Engineer: The target is formylmethanofuran dehydrogenase subunit D, possibly just one domain of it. Residues are numbered sequentially along each chain.
Target sequence: MTLNAILITGRTINQGATIENKTSSDYQEATAYCELNPKDIGILGISPGSRVLVKTDHGDVVVKLKENIGNPDGMAFIPMGPWANAVVDPDTKGCGMPGFKGIPARIEPTDKKVLLMKELIARYK
Starting nanobody: QVQLQESGGGLVQPGGSLRLSCIASGRTSIIDLMGWFRQVPGKERTFVSGIILELDRTYYVNSVKGRFTISRDRAKNTVYLQMNSLKPEDTAVYYCAAKNFGSSEVYWGQGTQVTVSS

Co-folded model of the target and the binder:
Amino acid sequence: MTLNAILITGRTINQGATIENKTSSDYQEATAYCELNPKDIGILGISPGSRVLVKTDHGDVVVKLKENIGNPDGMAFIPMGPWANAVVDPDTKGCGMPGFKGIPARIEPTDKKVLLMKELIARYK
Amino acid sequence: QVQLQESGGGLVQPGGSLRLSCIASGRTSIIDLMGWFRQVPGKERTFVSGIILELDRTYYVNSVKGRFTISRDRAKNTVYLQMNSLKPEDTAVYYCAAKNFGSSEVYWGQGTQVTVSS
């Protein structure tokens, strides 16, 4: 199943705690995920913690799926960072500038791995 | 740390309108999202509408699109839900909700009753 959503990126409190070691597994867990609410996860037919491929007009990335009951229907959220950068406009980086409204995204289950930061950097150099 | 106070609920006839208000107080600088959920007795609380405060990006459940409009007043830390063309199935307790990005913790108001009945 494929989900259409509007992708939003932003900073989180948890990633601030790990930013000094961006190559750590803690930083990856704090930033390499896509949040969806339970209803939208149900459309995908998979469990939280599964891997998803997120595609936009700017690229694609594999991240882990997280559930967040408080998020709106149709919102996909990936924390600002290396994985989100793979799918946002490089000029704006998905920031909260005036006029930014989110990015159309397609989301589907995948067996592909979540790339490590060094693998992401090599891919998009 | 964040307190939410709803108002504006009431009894209306089908086709009528109501405007709900939600005032946020406390540490409001951490709030990224505000919105509305609703609950019918015996059922779980479900999403109605939300707004990302920095972007004014709005979200709606399909059943309310074109009838409900969410908006905000930045100076008053207030979010509104304008509910037009109300139907009996819109009858519920409406809860204001607020959260920051990536957090599983949701701040809830106490709820306001909306009843649509002839």

Analyst: Every structure and every binding effect discussed here is a computed estimate, and none has been tested in the laboratory.

Engineer: The first round makes three swaps in the starting design, our first parent: I52K in CDR2, with S103H and S104N in CDR3. How does it fare?

Analyst: It scores far below the parent, which stays. In the parent, binder Ile52 rests on target Ile8, the backbone of Ser103 hydrogen-bonds to target Asn68, and Ser104 only skirts Asn68. The variant has no reliable modelled pose, so its new contacts can't be read. A charged lysine probably suits greasy Ile8 poorly, but the three swaps can't be separated.

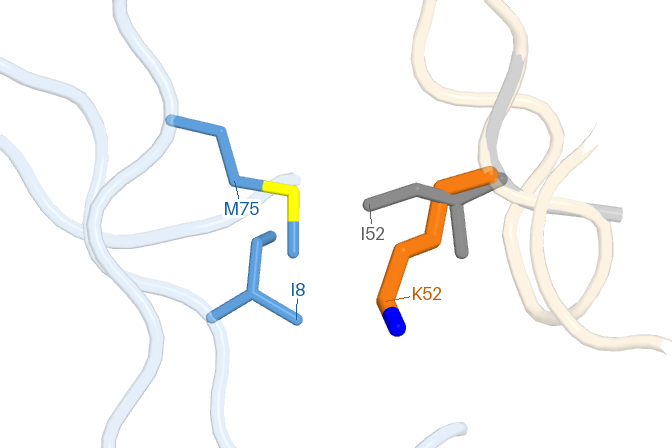
Close-up of I52K laid onto the parent's pose, with the old side chain gray, the new one orange, and target residues Ile8 and Met75 blue. Each close-up shows one of several predicted models, with close polar atoms joined by dashes; a bond that most other predictions lack is treated as absent in the text.

Engineer: Next, three CDR3 swaps on the same parent: K99L, G102A and S104R.

Analyst: This one also underperforms in silico by a wide margin, and the parent is kept. Binder Lys99 lies against target Gly70 and hydrogen-bonds to Asn71. Gly102 and Ser104 make only loose contacts, both near Asn68. Again the variant's pose is too uncertain to interpret. Leucine can't replace lysine's hydrogen bond, which may contribute, though the other swaps could matter as much.

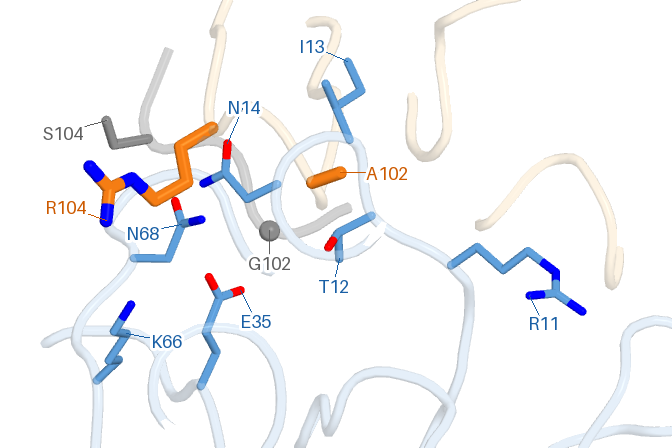
Close-up of G102A and S104R laid onto the parent's pose, with target residues including Thr12, Glu35 and Asn68.

Engineer: What does S103D do alone, in CDR3?

Analyst: It scores about level with the parent, so it isn't carried forward. Ser103 holds target Asn68 through its backbone, and Asp103 keeps that same bond. The side chain takes no part in it, which probably explains why the swap matters so little.

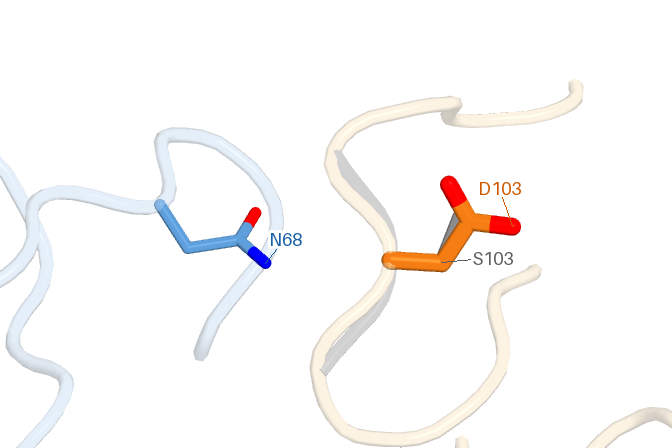
Close-up of S103D beside target residue Asn68.

Engineer: Now R57L in CDR2 is combined with F101L and S103E in CDR3.

Analyst: The trio outperforms the parent in silico and becomes the new parent. Arg57 touched target Ile6 and Lys101 and hydrogen-bonded to Lys101's backbone; Leu57 sits on Ile8 and Lys101 instead. Leu101 keeps Phe101's contacts with Met75 and Phe77 but gives up Ile8. Glu103 retains the backbone bond to Asn68, while its side chain adds packing on Ile13 and a hydrogen bond to that residue's backbone. Binder Leu33 loses Met75. Removing a positive charge beside Lys101 may help, but no single swap can claim the gain.

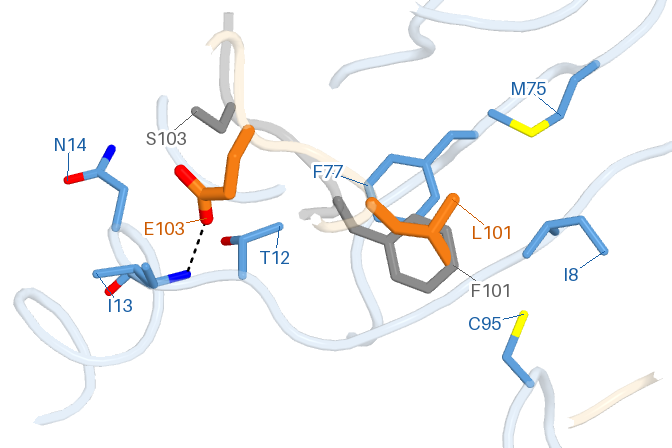
Close-up of F101L and S103E, with target residues including Ile13, Met75 and Phe77.

Engineer: With those three swaps in place, what about Y59I in CDR2?

Analyst: There is little to choose between it and the parent, so Tyr59 stays. Tyr59 spans target Ile6, Pro72, Gly74 and Met75, whereas the smaller Ile59 reaches only Pro72 and Met75. Nearby, binder Leu57 also loses Ile8. Those losses would suggest a weaker design, so the contacts don't explain the tie.

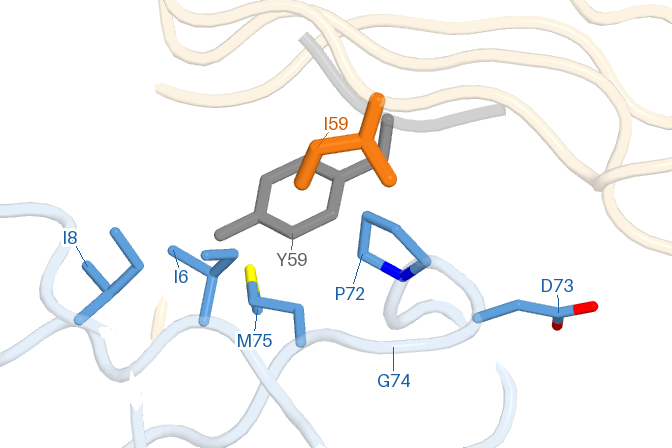
Close-up of Y59I, with target residues including Ile6, Pro72 and Met75.

Engineer: The next round spreads over three loops: L33Y in CDR1, L57F in CDR2 and L101H in CDR3.

Analyst: Binding is predicted to weaken greatly, and the parent holds. Its Leu33 rests on target Pro72, Leu57 on Ile8 and Lys101, and Leu101 on Met75 and Phe77. The variant yields no dependable pose. Histidine is more polar than leucine and may fit poorly beside Met75 and Phe77, but this round can't isolate that effect.

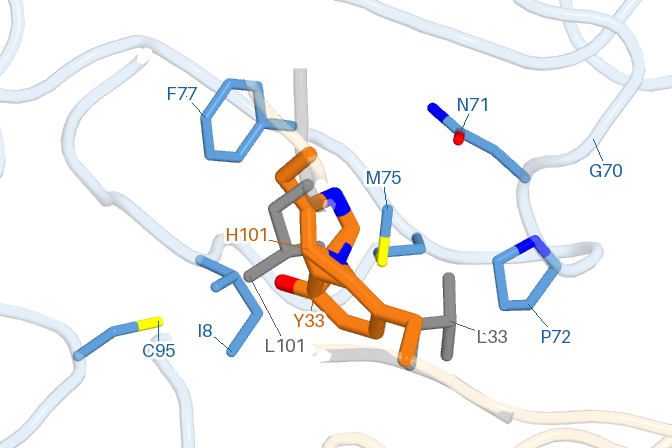
Close-up of L33Y and L101H laid onto the parent's pose, with target residues including Pro72, Met75 and Phe77.

Engineer: And E54L, a single swap in CDR2?

Analyst: It comes out roughly even with the parent and is not adopted. Glu54 makes only a slight contact with target Gly96, and Leu54 makes no steady contact at all. With so little at stake here, a small effect is unsurprising.

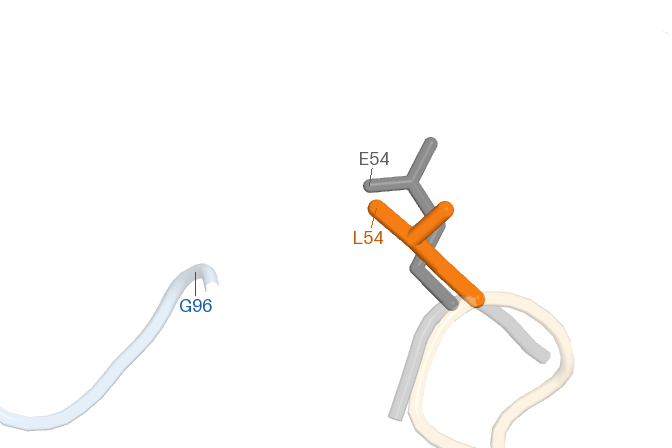
Close-up of E54L near target residue Gly96.

Engineer: Then L55F in CDR2 joins K99H and S104Y in CDR3.

Analyst: The predictions put it about level with the parent, which remains. Phe55 keeps Leu55's contact with target Phe100 and adds Gly96. His99 keeps Gly70 and Asn71 and adds a hydrogen bond to Asn68, which Tyr104 now packs against. Elsewhere, Tyr59's side chain hydrogen-bonds to Ile6's backbone and Leu101 gains Ile8, while Leu57 loses it. The contacts don't show why these additions bring no improvement.

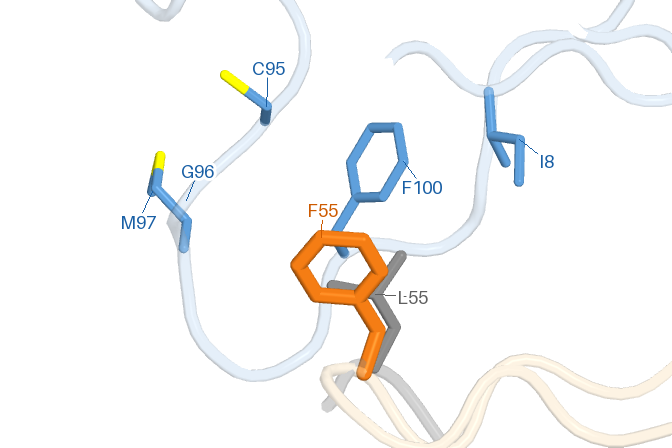
Close-up of L55F, with target residues including Gly96 and Phe100.

Engineer: Two of those positions change differently in the next round: L55I and K99R.

Analyst: This pair scores above the parent and replaces it. Ile55 stays on target Phe100 and adds Lys101. Arg99 forms a salt bridge with Glu35, hydrogen-bonds to Asn68 and Asn71, and packs on Asn68. Binder Asp32, Ile52 and Glu54 also now touch Phe100. In exchange, Leu101 loses Met75, and Glu103's side chain loses its contacts with Ile13. The new pairing of opposite charges is a plausible contributor, though the two swaps were made together.

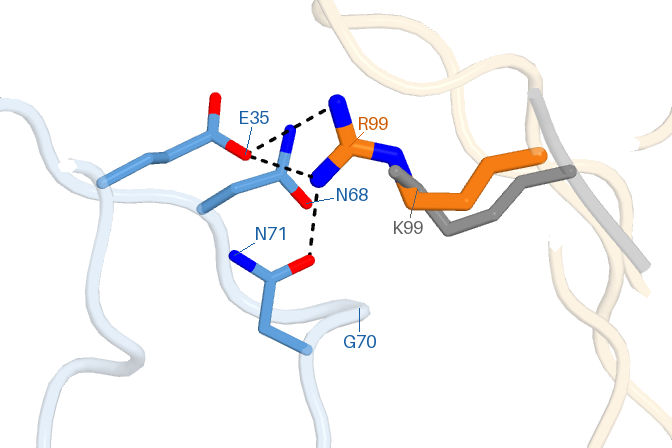
Close-up of K99R, with target residues Glu35, Asn68, Gly70 and Asn71.

Engineer: On this parent, CDR1 takes two tyrosines, D32Y and L33Y.

Analyst: The double swap falls far below the parent, which is retained. Asp32 touches target Phe100, but Tyr32 only hovers near Ile8, Met75 and Phe77. Tyr33 keeps Leu33's contact with Pro72. Glu103 regains Ile13, yet Ile52 loses Phe100 and Tyr59 loses Ile6. Two bulkier side chains may be disturbing their neighbors; which one matters more is unresolved.

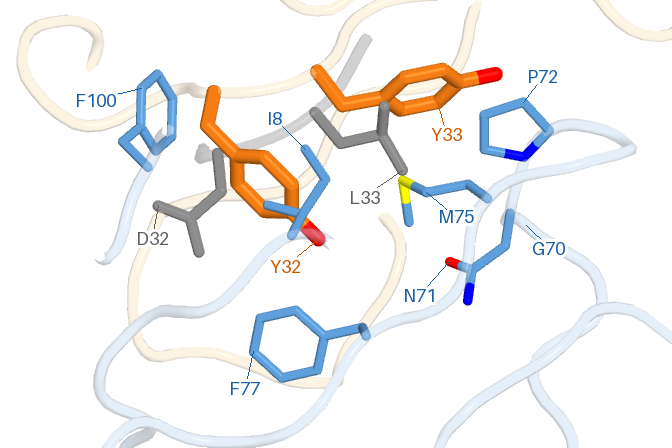
Close-up of D32Y and L33Y, with target residues including Pro72, Met75 and Phe100.

Engineer: What about G50R with Y59F, both in CDR2?

Analyst: The pair is predicted to weaken binding severely, so neither swap is kept. Gly50 sits close to target Pro72 without firm contact. Tyr59 packs on Ile6, Pro72, Gly74 and Met75, and its side chain hydrogen-bonds to Ile6's backbone. The variant's pose can't be trusted. Arginine is much larger than glycine and may not fit, but the pairing leaves that open.

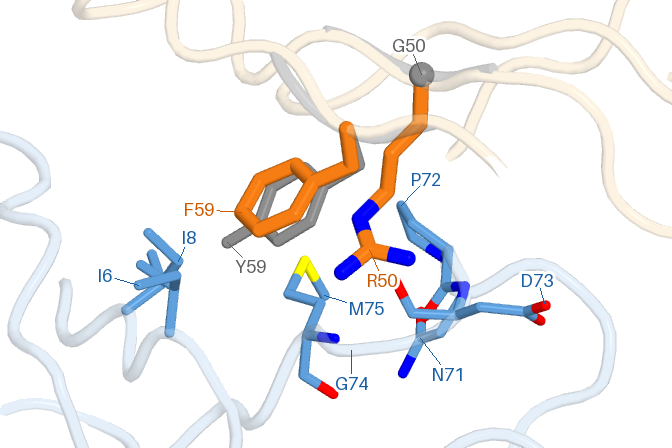
Close-up of G50R and Y59F laid onto the parent's pose, with target residues including Ile6, Pro72 and Met75.

Engineer: L33R in CDR1 now goes with L101G and V106F in CDR3.

Analyst: It trails the parent by a large margin in silico, and the parent stands. There, Leu33 lies on target Pro72, Leu101 on Phe77 and Phe100, and Val106 on Gly70. No credible pose emerges for the variant. Glycine has no side chain to offer those two phenylalanines, a likely handicap, but the other swaps may share the blame.

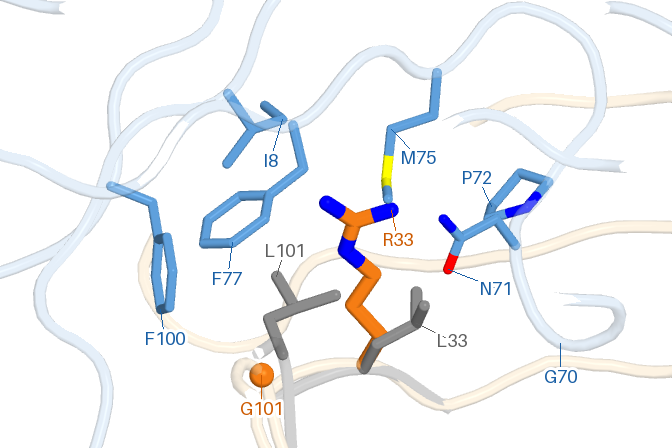
Close-up of L33R and L101G laid onto the parent's pose, with target residues including Pro72, Phe77 and Phe100.

Engineer: And E105P, alone in CDR3?

Analyst: It is nearly indistinguishable from the parent, so Glu105 stays. Neither Glu105 nor Pro105 has a steady contact with the target. Binder Arg99 does lose its hydrogen bond to Asn68, but with no clear cost in the prediction.

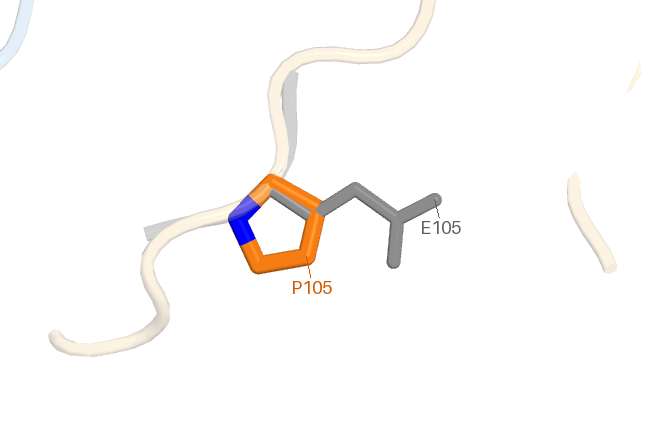
Close-up of E105P, with no target residue near enough to be drawn.

Engineer: Y59F returns, this time without G50R.

Analyst: Alone, it outperforms the parent in silico and becomes the new one. Phe59 gives up the side-chain hydrogen bond to target Ile6's backbone but keeps all the packing on Ile6, Pro72, Gly74 and Met75. A ring without the polar hydroxyl probably suits this mostly greasy patch better. The result also points to G50R as the likelier problem in the earlier pair.

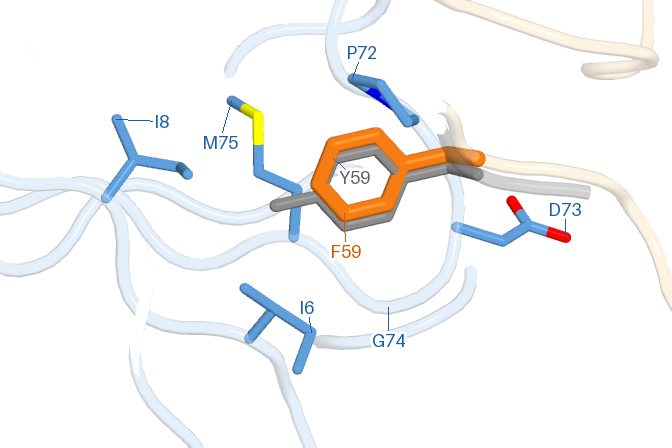
Close-up of Y59F, with target residues including Ile6, Pro72, Gly74 and Met75.

Engineer: With Phe59 in place, how does E54W in CDR2 do?

Analyst: It performs much like the parent and is left out. Glu54 now touches target Gly99 and Phe100, while Trp54 turns to Ile8. Ile52 moves from Phe100 to Ile8 and Met75, and Leu57 gains Lys101, but Asp32 and Leu101 both lose Phe100. Gains and losses may roughly cancel.

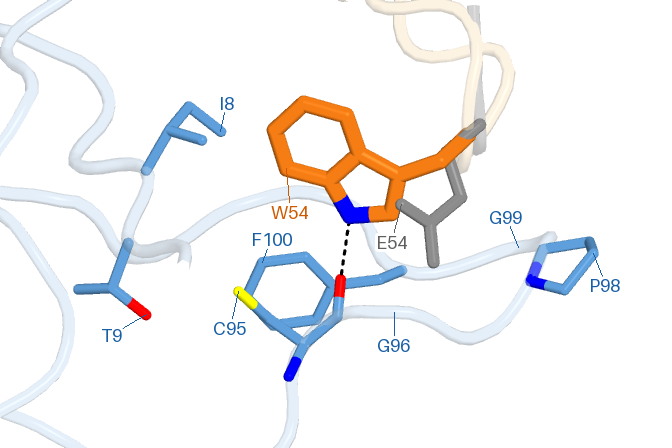
Close-up of E54W, with target residues including Ile8, Gly99 and Phe100.

Engineer: Next come D32T in CDR1 and V106A in CDR3.

Analyst: Together they score below the parent, which is kept. Asp32 loses target Phe100 and Val106 loses Gly70, with no steady contact replacing either. Ile52 also leaves Phe100, and Arg99 loses its contacts with Asn68, though Leu101 gains Met75. Alanine's smaller side chain may simply reach less of the target, but the two swaps can't be told apart.

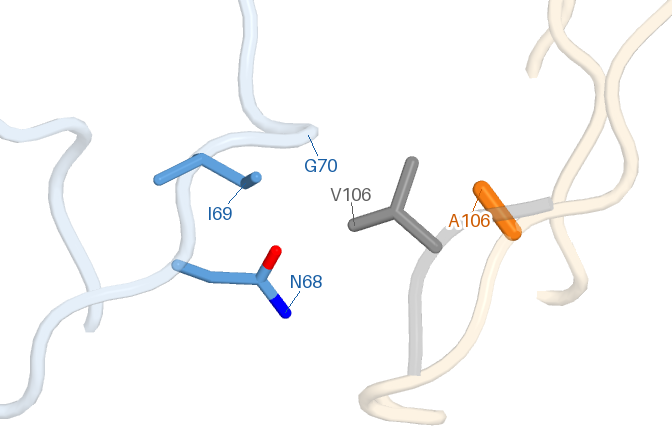
Close-up of V106A, with target residues Asn68, Ile69 and Gly70.

Engineer: This round restores three starting residues: F59Y in CDR2, with R99K and E103S in CDR3.

Analyst: The reversal lands far below the parent, so all three are rejected. Tyr59 regains its hydrogen bond to target Ile6's backbone and keeps its packing. Lys99 contacts Gly70 and Asn71 but loses the salt bridge with Glu35 and the contacts with Asn68. Ser103 hydrogen-bonds to Asn68 through its backbone, where Glu103 had only loose contacts. Asp32, Ile52 and Glu54 all lose Phe100, despite scattered gains elsewhere. Losing the salt bridge is a plausible part of the drop, not a proven cause.

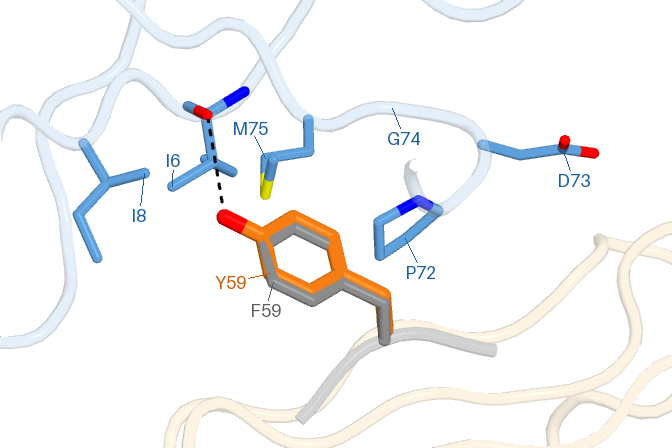
Close-up of F59Y, with target residues including Ile6, Pro72 and Met75.

Engineer: And I55F, alone in CDR2?

Analyst: It scores about the same as the parent, so Ile55 remains. Phe55 still packs on target Phe100, and Leu57 gains Lys101, but Asp32, Ile52 and Glu54 lose Phe100. The larger ring may crowd those neighbors, offsetting its own contact.

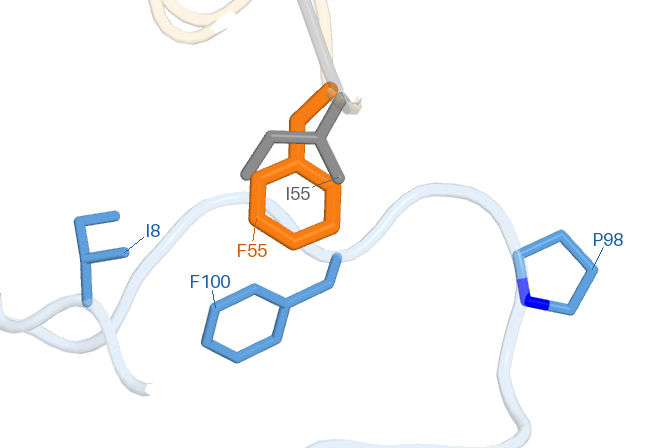
Close-up of I55F, with target residues Ile8, Pro98 and Phe100.

Engineer: Which design is best overall, then?

Analyst: The parent set by the lone Y59F swap. It carries L55I, R57L, Y59F, K99R, F101L and S103E, and is predicted to bind far better than the starting design, with a confidently modelled interface.
Final design: QVQLQESGGGLVQPGGSLRLSCIASGRTSIIDLMGWFRQVPGKERTFVSGIILEIDLTFYVNSVKGRFTISRDRAKNTVYLQMNSLKPEDTAVYYCAARNLGESEVYWGQGTQVTVSS

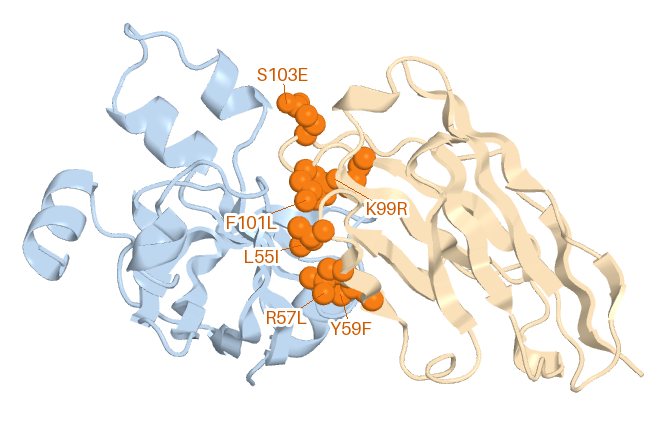
The whole final complex, with the target pale blue, the binder pale orange, and the side chains that differ from the start shown as orange spheres.

Engineer: What does this target want from a binder?

Analyst: The predictions favor a greasy surface with one well-placed positive charge. At 59, a phenylalanine covering target Ile6, Pro72, Gly74 and Met75 is the best-supported choice, since that swap was tested alone. At 99, arginine looks favorable for reaching Glu35, Asn68 and Asn71, although it was only ever changed alongside other positions.

Leucine at 33 and 101 and isoleucine at 52 suit the greasy contacts around Pro72, Phe77 and Phe100. Polar, charged or missing side chains there appeared only in combinations that fared badly, so caution is wiser than a firm rule. Position 55 accepts either isoleucine or phenylalanine against Phe100. Valine at 106 and aspartate at 32 are worth keeping, on similarly shared evidence.

Positions 54 and 105 look tolerant, as does 103 to aspartate in the starting design. The main thing to avoid is probably bulk at Gly50.